Editing an antibody Fv against the transcriptional regulator BlaI

The antibody covered a patch of the bacterial regulator BlaI made of a loop, the helix following it and the face of neighboring strands. The surface mixed aromatic and aliphatic side chains with charged groups and exposed backbone. All structures and binding effects described here were computed, and none was measured.

The target sequence was: MTPVPRIRLGKLEMAVLEHLWSVRFADAKAVHSIIGTQRGITLNTIQSTLERLHDKGLLSRGKISHAYIYVPKLQREQLMGRIIEDVMTAFSDGKSQPMLSAFVDFAARVDERNLERLERLIAARREAQEPKP

The starting antibody was: VH: QVKLVQSGAEVKKPGASVKVSCKASGYDIDDYATAWVRQAPGQGLEWIGEIDLEQGVINYAQKFQGRATMTADTSTSTVYMELSSLRSEDTAVYYCARFSLSRIGFDVWGQGTTVTVSS VL: DIQMTQSPSSLSASVGDRVTITCQASQDIHKYLNWYQQKPGKAPKLLIYYADTLQSGVPSRFSGSGSGTDYTFTISSLQPEDIATYYCQQNGYKSLTFGGGTKVEIK

Predicted starting complex, target first:
């Protein structure tokens, strides 16, 4: 069985999400004015990109007048968490140690300082555990 | 019936902190952003920031970054705004307001909380 | 931050007059602009959103228009109950800003 992550994002889709994380909401014209013009991309391509992101469950939208207004359903960290969860579920049968070991090895290969960064993140997470909600 | 009810008036000395509460009824605070807006005597409206529980985002106006802290308690449907290192210039009425995406605007407002900072 | 320049800061008009208030944004806000009415001692009330759409229950004498950086609020025939301060507000960027307000009085 070949594991496949549920969420796959192209470069333009990521650029659109990055923009939407920097504003409160936007319609296709607003996104196009910031991203599309700079990249030589048409309004229609921006519209279909927003629709694909919405169909993937990454955006909510509301209709106002004759346009859809989009907001992110997930912030960057939540999306990263979702992708990590999908990978762990696909590769792990409920056991986390092999995946954690692989992640630590990967993080160290990318940048040796990531081990210190991970230690700080773990410490921060433990400090925030109490009180529980 | 949708409404926001805020905590009562506060009198504080310079350097202290104040924490204002905003209790929502008639809707789920997880589904809307809640903003804080203040108005000094005889002055206009000034946005302090917002907490959006659906998106998991807290935004502060640059002027208040580092002094304002927004939190929420979903079990009591209450949003809080705490302002630290108070000065006389922070004397104002503080409003909470619900943001509606379908109106792209603040469609429900609390009654306001007067905060007075004096020596 | 987006600066909102609202004009005039105050005005006085007779019942039945047409009243016009303007807001200029420091950059394109894509019609993400609202108009609020505030009476003394009361919280603001949303009148117009998305530059030109009336909130439910708002009288048709109120209207808004504009795009880009320039926006206009109009009361077609001023009534005594319209005495209030009016504020524009941009809300498309993460740092929201209000105009300075326009106090409207009856002569």
């Amino acid at each position: 069985m070949t594991p496949v992550p549920r969420i796959r994002l192209g470069k333009l889709e990521m650029a659109v999400l990055e923009h939407l994380w920097s504003v409160r909401f936007a319609d296709a014209k607003a996104v196009h004015s910031i991203i599309g013009t700079q990249r030589g991309i048409t309004l229609n391509t921006i519209q279909s990109t927003l629709e694909r992101l919405h169909d993937k469950g990454l955006l909510s939208r509301g209709k106002i007048s004759h346009a859809y207004i989009y907001v992110p359903k997930l912030q960057r960290e939540q999306l990263m968490g979702r992708i990590i969860e999908d990978v762990m579920t696909a590769f792990s049968d409920g056991k986390s140690q092999p995946m954690l070991s692989a992640f630590v090895d990967f993080a160290a290969r990318v940048d040796e300082r990531n081990l210190e960064r991970l230690e700080r993140l773990i410490a921060a997470r433990r400090e925030a555990q109490e009180p529980k909600p | 019936q949708v409404k926001l009810v805020q905590s009562g008036a506060e009198v504080k000395k310079p350097g202290a902190s104040v924490k204002v509460s905003c209790k929502a009824s008639g809707y789920d605070i997880d589904d809307y952003a809640t903003a804080w807006v203040r108005q000094a005597p005889g002055q206009g409206l000034e946005w302090i920031g917002e907490i959006d529980l659906e998106q998991g985002v807290i935004n502060y106006a640059q002027k208040f970054q580092g002094r304002a802290t927004m939190t929420a308690d979903t079990s009591t449907s209450t949003v809080y705004m705490e302002l630290s290192s108070l000065r006389s210039e922070d004397t104002a009425v503080y409003y909470c307001a619900r943001f509606s995406l379908s109106r792209i605007g603040f469609d429900v407002w609390g009654q306001g909380t007067t905060v007075t900072v004096s020596s | 931050d987006i600066q909102m320049t609202q004009s005039p800061s105050s005005l006085s008009a007779s019942v039945g007059d047409r009243v016009t208030i303007t807001c200029q944004a420091s950059q394109d806000i894509h019609k993400y602009l609202n108009w609020y009415q505030q009476k003394p001692g009361k919280a603001p009330k949303l009148l117009i959103y998305y530059a030109d759409t009336l909130q439910s229950g708002v009288p048709s004498r109120f209207s808004g228009s504009g795009s880009g950086t320039d926006y206009t609020f109009t009361i077609s025939s001023l009534q005594p109950e319209d005495i209030a301060t009016y504020y524009c507000q941009q809300n498309g960027y993460k740092s929201l800003t209000f105009g300075g307000g326009t106090k409207v009085e009856i002569k």

Residues are numbered sequentially along each chain, without an antibody numbering scheme. Each variant was built on and compared with the baseline, the best design up to that point.

1. The first edit was heavy-chain L101T, in CDR-H3, where the leucine had rested against target Phe25 and Val71. Predicted affinity was lower, and the variant had no reliable binding pose. Threonine is shorter and more polar than leucine, so it probably covered these hydrophobic side chains less well. The starting design remained the baseline.

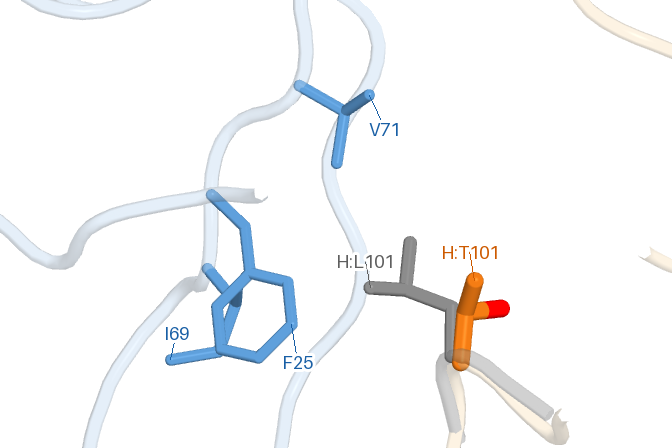
Heavy-chain L101T is shown with target Phe25, Ile69 and Val71, with the old side chain in gray, the new one in orange and target residues in blue. Dashes in these pictures mark polar contacts in a single prediction; the text goes by what most predictions agree on, which may be fewer bonds.

2. Heavy-chain G56V in CDR-H2 was paired with heavy-chain F106L. The glycine had made no consistent contact with the target, and the phenylalanine had only grazed target Arg24. The modelled interaction became much weaker, with no dependable placement of the antibody. Lost contacts hardly explained this. Valine may have restricted a loop shape that glycine allowed, or leucine may have supported CDR-H3 less well.

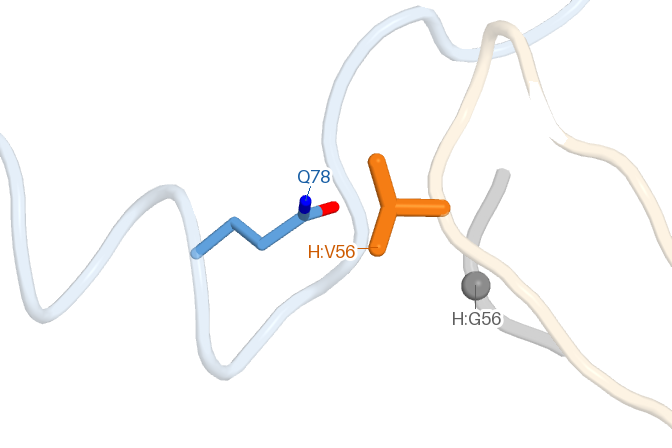
Heavy-chain G56V is shown near target Gln78.

3. Light-chain G92P and K94H both lay in CDR-L3. Gly92 had formed a backbone-to-backbone hydrogen bond with target Arg24, while Lys94 had hydrogen-bonded to the backbone of target Trp21 and packed against Ser22 and Val23. Predicted affinity was essentially unchanged, and the baseline stayed. Both new residues kept the hydrogen bonds, although His94 lost the lysine's packing. Fresh contacts may have compensated: light-chain Tyr50, Asn91 and Tyr93 now engaged target Asp27, Phe25 and Val23, respectively.

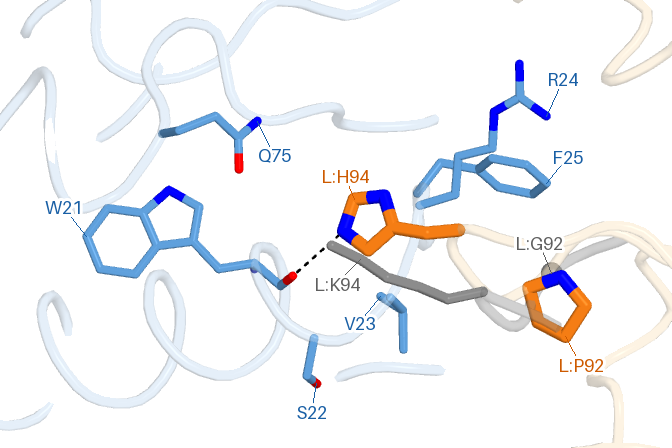
Light-chain G92P and K94H are shown beside target Trp21 through Phe25 and Gln75.

4. This variant combined light-chain N91A and K94Y. Asn91 had bonded to target Arg24 through its own backbone, and Lys94 had lain along target Trp21, Ser22 and Val23. The pair was predicted to stabilize the complex, and it became the baseline. Ala91 retained the backbone bond, which needed no particular side chain, and packed against target Phe25. Tyr94 gave up the lysine's contacts and leaned on Arg24, while light-chain Tyr32 and Tyr93 picked up target Ala30 and Val23. An aromatic ring plausibly suited the arginine better than another positive charge, though either edit could have supplied the gain.

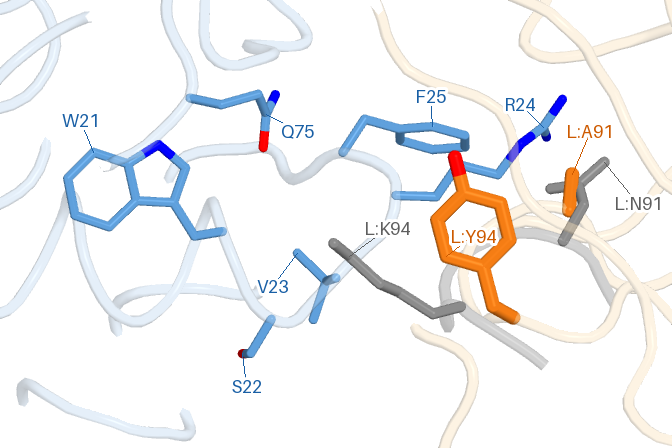
Light-chain N91A and K94Y are shown with target Trp21 through Phe25 and Gln75.

5. Heavy-chain F106M accompanied light-chain H30Y. Phe106 had sat at the fringe of target Arg24, and His30, in CDR-L1, had touched target Ala30 in the helix. The modelled interaction weakened, so neither edit was kept. The antibody adopted a different pose, in which Tyr30 packed on target Arg82 and hydrogen-bonded to Glu85, while Met106 had no stable partner. These new contacts apparently did not make up for leaving the earlier arrangement.

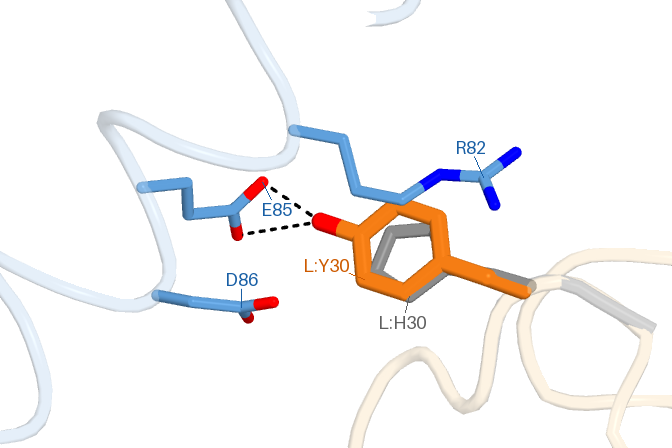
Light-chain H30Y is shown near target Arg82, Glu85 and Asp86, with the old binder laid onto the new pose.

6. Light-chain Y32F and A91D came next. Tyr32 had spread across target Phe25, Ala26, Asp27 and Ala30, hydrogen-bonding to the side chain and backbone of Asp27. Ala91 had touched Phe25 and bonded to Arg24 through its backbone. Predicted affinity fell sharply, and no convincing pose emerged. Phenylalanine lacks the tyrosine's hydrogen-bonding hydroxyl, while aspartate may have buried a charge against Phe25. This variant alone could not separate those costs.

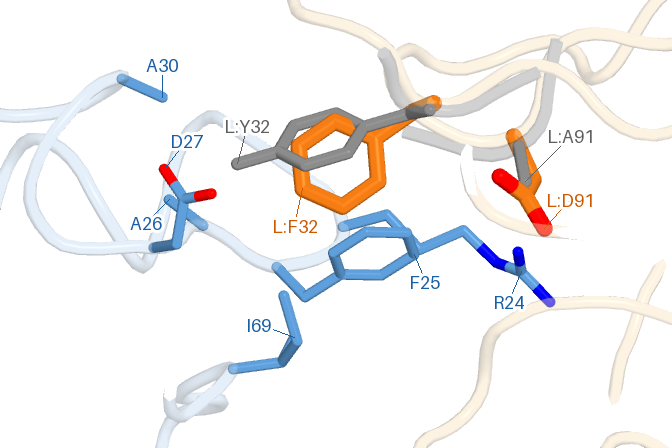
Light-chain Y32F and A91D are shown with target Arg24 through Asp27, Ala30 and Ile69, with the variant laid onto the earlier design's pose.

7. Light-chain G92Y and Y94D changed two neighbors of target Arg24: the glycine had bonded to its backbone, and the tyrosine had packed against it. The edits were predicted to destabilize the complex greatly, and the binding geometry became uncertain. Although aspartate can pair with arginine, it could not offer a ring's broad surface. A tyrosine at position 92 may also have crowded the close approach of the backbones.

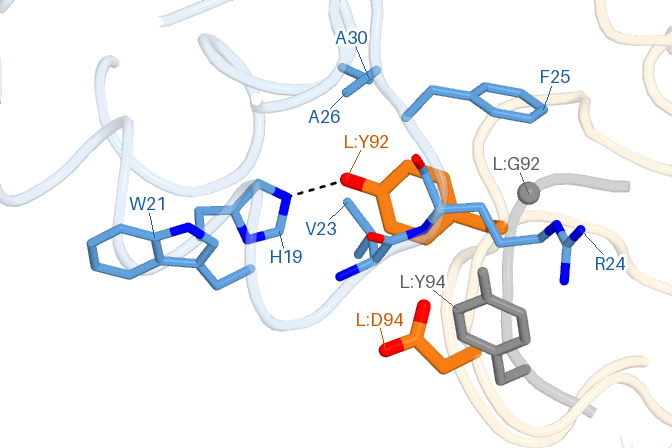
Light-chain G92Y and Y94D are shown among target His19, Trp21, Val23 through Ala26 and Ala30.

8. Light-chain L96P, made alone, replaced a CDR-L3 leucine that had packed against target Arg24. Predicted affinity was higher, and the proline was carried forward in the baseline. Pro96 still touched Arg24, and light-chain His30 gained a contact with target Ile34. Because proline restricts backbone rotation, it may have held CDR-L3 in a favorable shape or let the light chain settle closer to the helix.

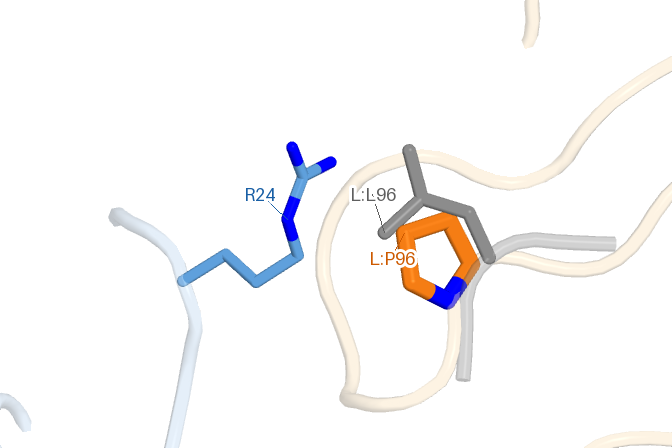
Light-chain L96P is shown next to target Arg24.

9. Light-chain Y32F was now paired with light-chain G92N. Tyr32 had covered target Phe25 through Asp27 and Ala30, with hydrogen bonds to Asp27, and Gly92 had bonded to the Arg24 backbone. The modelled interaction was far weaker, leaving the baseline in place. Phe32 touched only target Phe25 and Ile69, and Asn92 merely brushed Arg24 and Phe25, without the backbone bond. Light-chain Tyr50 reached target Ser65, but heavy-chain Gln55 lost target Gln75 and light-chain His30 lost Ile34. Such scattered changes suggested that the whole interface had shifted.

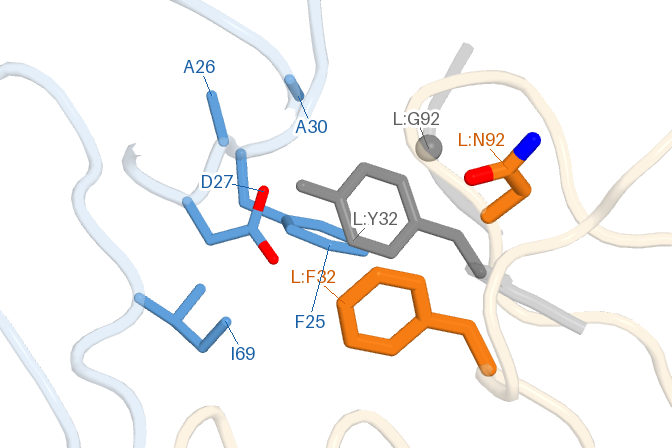
Light-chain Y32F and G92N are shown with target Phe25, Ala26, Asp27, Ala30 and Ile69.

10. Heavy-chain Q55H was combined with light-chain Y32F. Gln55, in CDR-H2, had hydrogen-bonded to target Gln75, while Tyr32 had packed along the target loop and bonded to Asp27. Predicted affinity rose, and both edits entered the baseline. His55 hydrogen-bonded to target Ser60, packed against Ser60, Val71 and Lys73, and bonded to Gln75 through its backbone. Its flat, polar ring seemed well suited to this mixed surface. Phe32 lost the bonds to Asp27 but kept the tyrosine's packing. The hydroxyl was therefore dispensable in this setting, which cast suspicion on the partner edits in variants 6 and 9 without showing that Y32F itself helped.

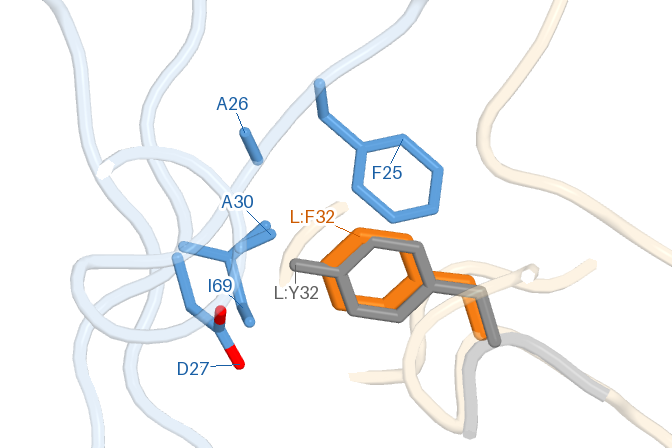
Light-chain Y32F is shown against target Phe25, Ala26, Asp27, Ala30 and Ile69.

11. Light-chain H30Y and G92I enlarged two contact residues. His30 had touched target Ala30 and Ile34, and Gly92 had held its backbone bond with target Arg24. The changes were predicted to destabilize the complex and were dropped. Tyr30 added target Ser33 to its contacts, and Ile92 kept the bond while reaching Val23. However, heavy-chain Leu101 lost target Val71, and light-chain Phe32 traded target Ala30 for Ile69. The extra bulk may have nudged other residues out of place.

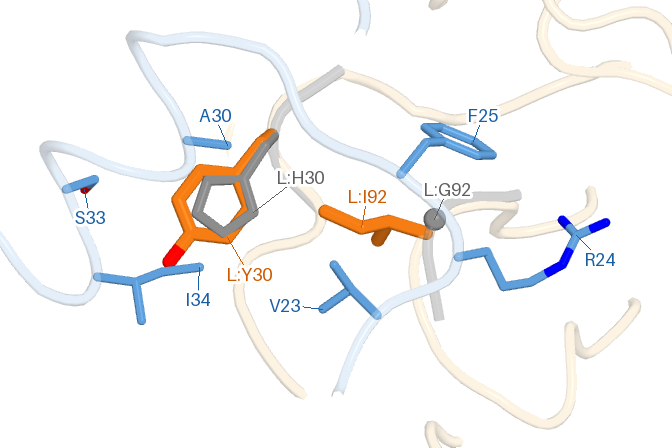
Light-chain H30Y and G92I are shown with target Val23, Arg24, Phe25, Ala30, Ser33 and Ile34.

12. Heavy-chain H55Q restored the original glutamine, alongside light-chain Y94P. His55 had engaged target Ser60, Val71, Lys73 and Gln75, and Tyr94 had lain against target Val23 and Arg24. Predicted affinity was much lower, with no trustworthy pose. Removing these rings probably cost packing in separate parts of the site, and proline may also have distorted CDR-L3 at this position.

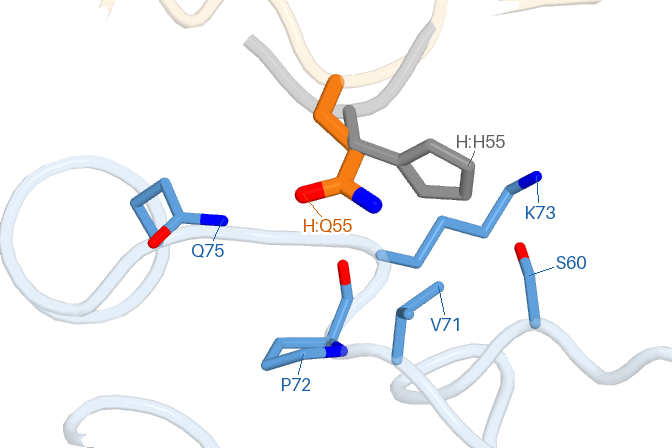
Heavy-chain H55Q is shown with target Ser60, Val71, Pro72, Lys73 and Gln75, with the variant laid onto the earlier design's pose.

13. The single edit light-chain F32K replaced the ring covering target Phe25, Ala26, Asp27 and Ala30. The modelled interaction weakened greatly. Lys32 formed a salt bridge with Asp27 but otherwise packed only on Phe25, while light-chain His30 and Tyr94 lost target Ile34 and Val23, respectively. Broad aromatic packing appeared to be worth more here than a charge pair, which must compete with water.

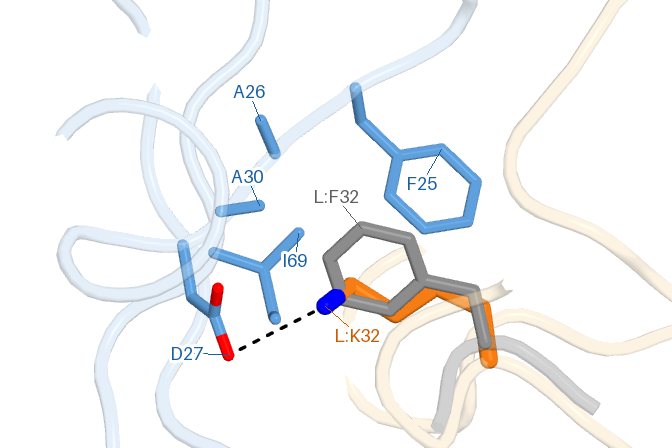
Light-chain F32K is shown with target Phe25, Ala26, Asp27, Ala30 and Ile69.

14. Heavy-chain E50D and light-chain Y49F were both chemically conservative. Glu50, in CDR-H2, had formed a salt bridge with target Arg24, and the framework residue Tyr49 had packed against target Ile64. Predicted affinity dropped steeply, and the antibody could not be placed with confidence. Aspartate keeps the charge but is shorter by a methylene group, so it may have failed to reach the arginine. A cost from losing the Tyr49 hydroxyl could not be excluded.

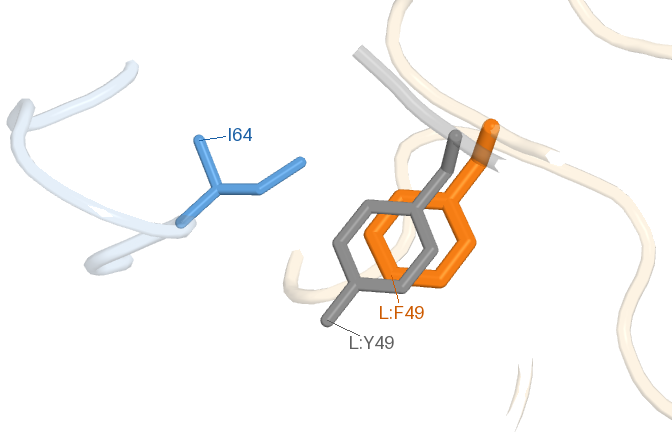
Light-chain Y49F is shown beside target Ile64.

15. Heavy-chain F99M was made with light-chain Y93T. Phe99, in CDR-H3, had packed against target Arg24 and Phe25, and Tyr93 against target Val23. The modelled interaction got weaker. Met99 retained only Phe25, and Thr93 scarcely reached Arg24. Heavy-chain Glu50 now packed on Arg24, heavy-chain Asp52 formed a salt bridge with it, and heavy-chain Leu101 touched target Ser60. Yet heavy-chain Ile104 lost target Ile69, and light-chain His30 and Phe32 slipped off the target helix. The added charge pair apparently could not offset the lost packing.

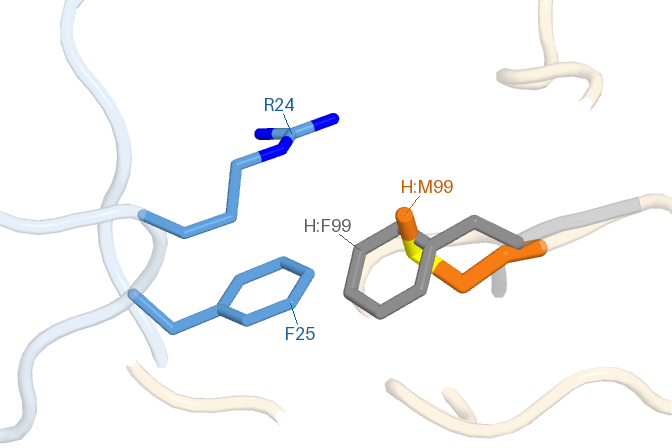
Heavy-chain F99M is shown with target Arg24 and Phe25.

16. Light-chain H30N and A91Q introduced amide side chains. His30 had rested on target Ala30 and Ile34, while Ala91 had touched target Phe25 and made its backbone bond to Arg24. The pair was predicted to be strongly destabilizing, and it yielded no well-defined pose. Glutamine may have been too long for a space that had accepted alanine and asparagine, and Asn30 may have covered the helix less well than histidine.

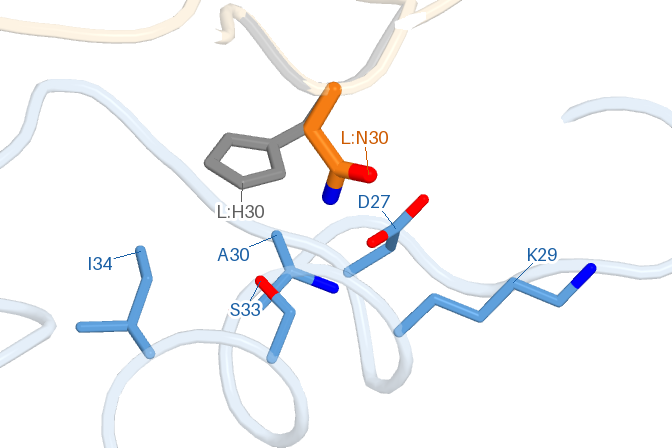
Light-chain H30N is shown near target Asp27, Lys29, Ala30, Ser33 and Ile34, with the variant laid onto the earlier design's pose.

17. Heavy-chain E50W, made alone, replaced the glutamate that had formed the salt bridge with target Arg24. Predicted affinity was far lower, and no credible pose was found. Tryptophan removed the complementary charge and probably crowded the arginine. Together with variant 14, this suggested that the position needed both the charge and the reach of glutamate.

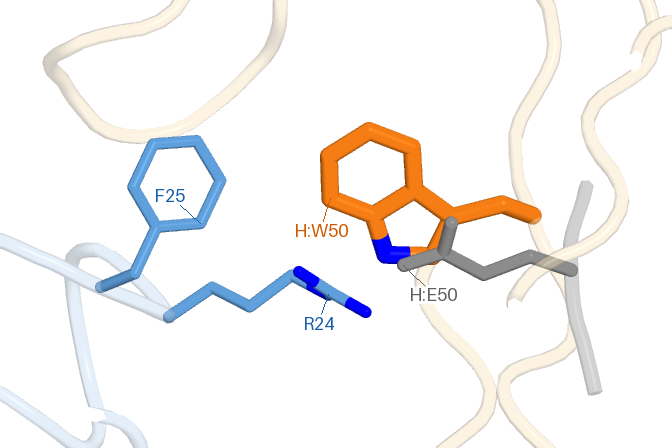
Heavy-chain E50W is shown with target Arg24 and Phe25.

The best design was variant 10, which carried heavy-chain Q55H and light-chain Y32F, N91A, K94Y and L96P. Its predicted affinity was far higher than that of the starting antibody, although the modelled interface was only moderately certain.

Its sequence was: VH: QVKLVQSGAEVKKPGASVKVSCKASGYDIDDYATAWVRQAPGQGLEWIGEIDLEHGVINYAQKFQGRATMTADTSTSTVYMELSSLRSEDTAVYYCARFSLSRIGFDVWGQGTTVTVSS VL: DIQMTQSPSSLSASVGDRVTITCQASQDIHKFLNWYQQKPGKAPKLLIYYADTLQSGVPSRFSGSGSGTDYTFTISSLQPEDIATYYCQQAGYYSPTFGGGTKVEIK

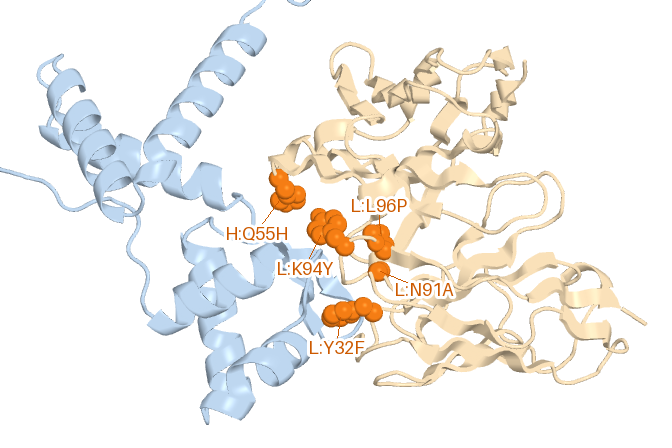
The whole final complex is shown with the target in pale blue, the binder in pale orange and side chains that differ from the start as orange spheres.

Against BlaI, the predictions favored a binder built around target Arg24 and Phe25. The arginine was best served by a salt bridge from heavy-chain Glu50, packing from heavy-chain Phe99 and light-chain Tyr94 and Pro96, and backbone hydrogen bonds from light-chain positions 91 and 92. Alanine and glycine suited those last positions, and proline was tolerated at 92 in one pairing. Target Phe25 and the nearby Ile64, Ile69 and Val71 favored hydrophobic cover, supplied by heavy-chain Leu101 and Ile104 among others. An aromatic ring at light-chain position 32 suited the stretch from target Phe25 to Ala30, with or without a hydroxyl. At the edges, the favored design placed heavy-chain His55 against target Ser60, Val71 and Lys73, and light-chain His30 against the helix.

The clearest things to avoid, because they were tested alone, were threonine at heavy-chain 101, tryptophan at heavy-chain 50 and lysine at light-chain 32. With less certainty, paired edits argued against shortening heavy-chain Glu50, replacing heavy-chain Phe106 or light-chain His30, and putting bulky or polar side chains at light-chain 91 and 92. Overall, the predictions favored preserving close packing around the target loop over trading it for new salt bridges.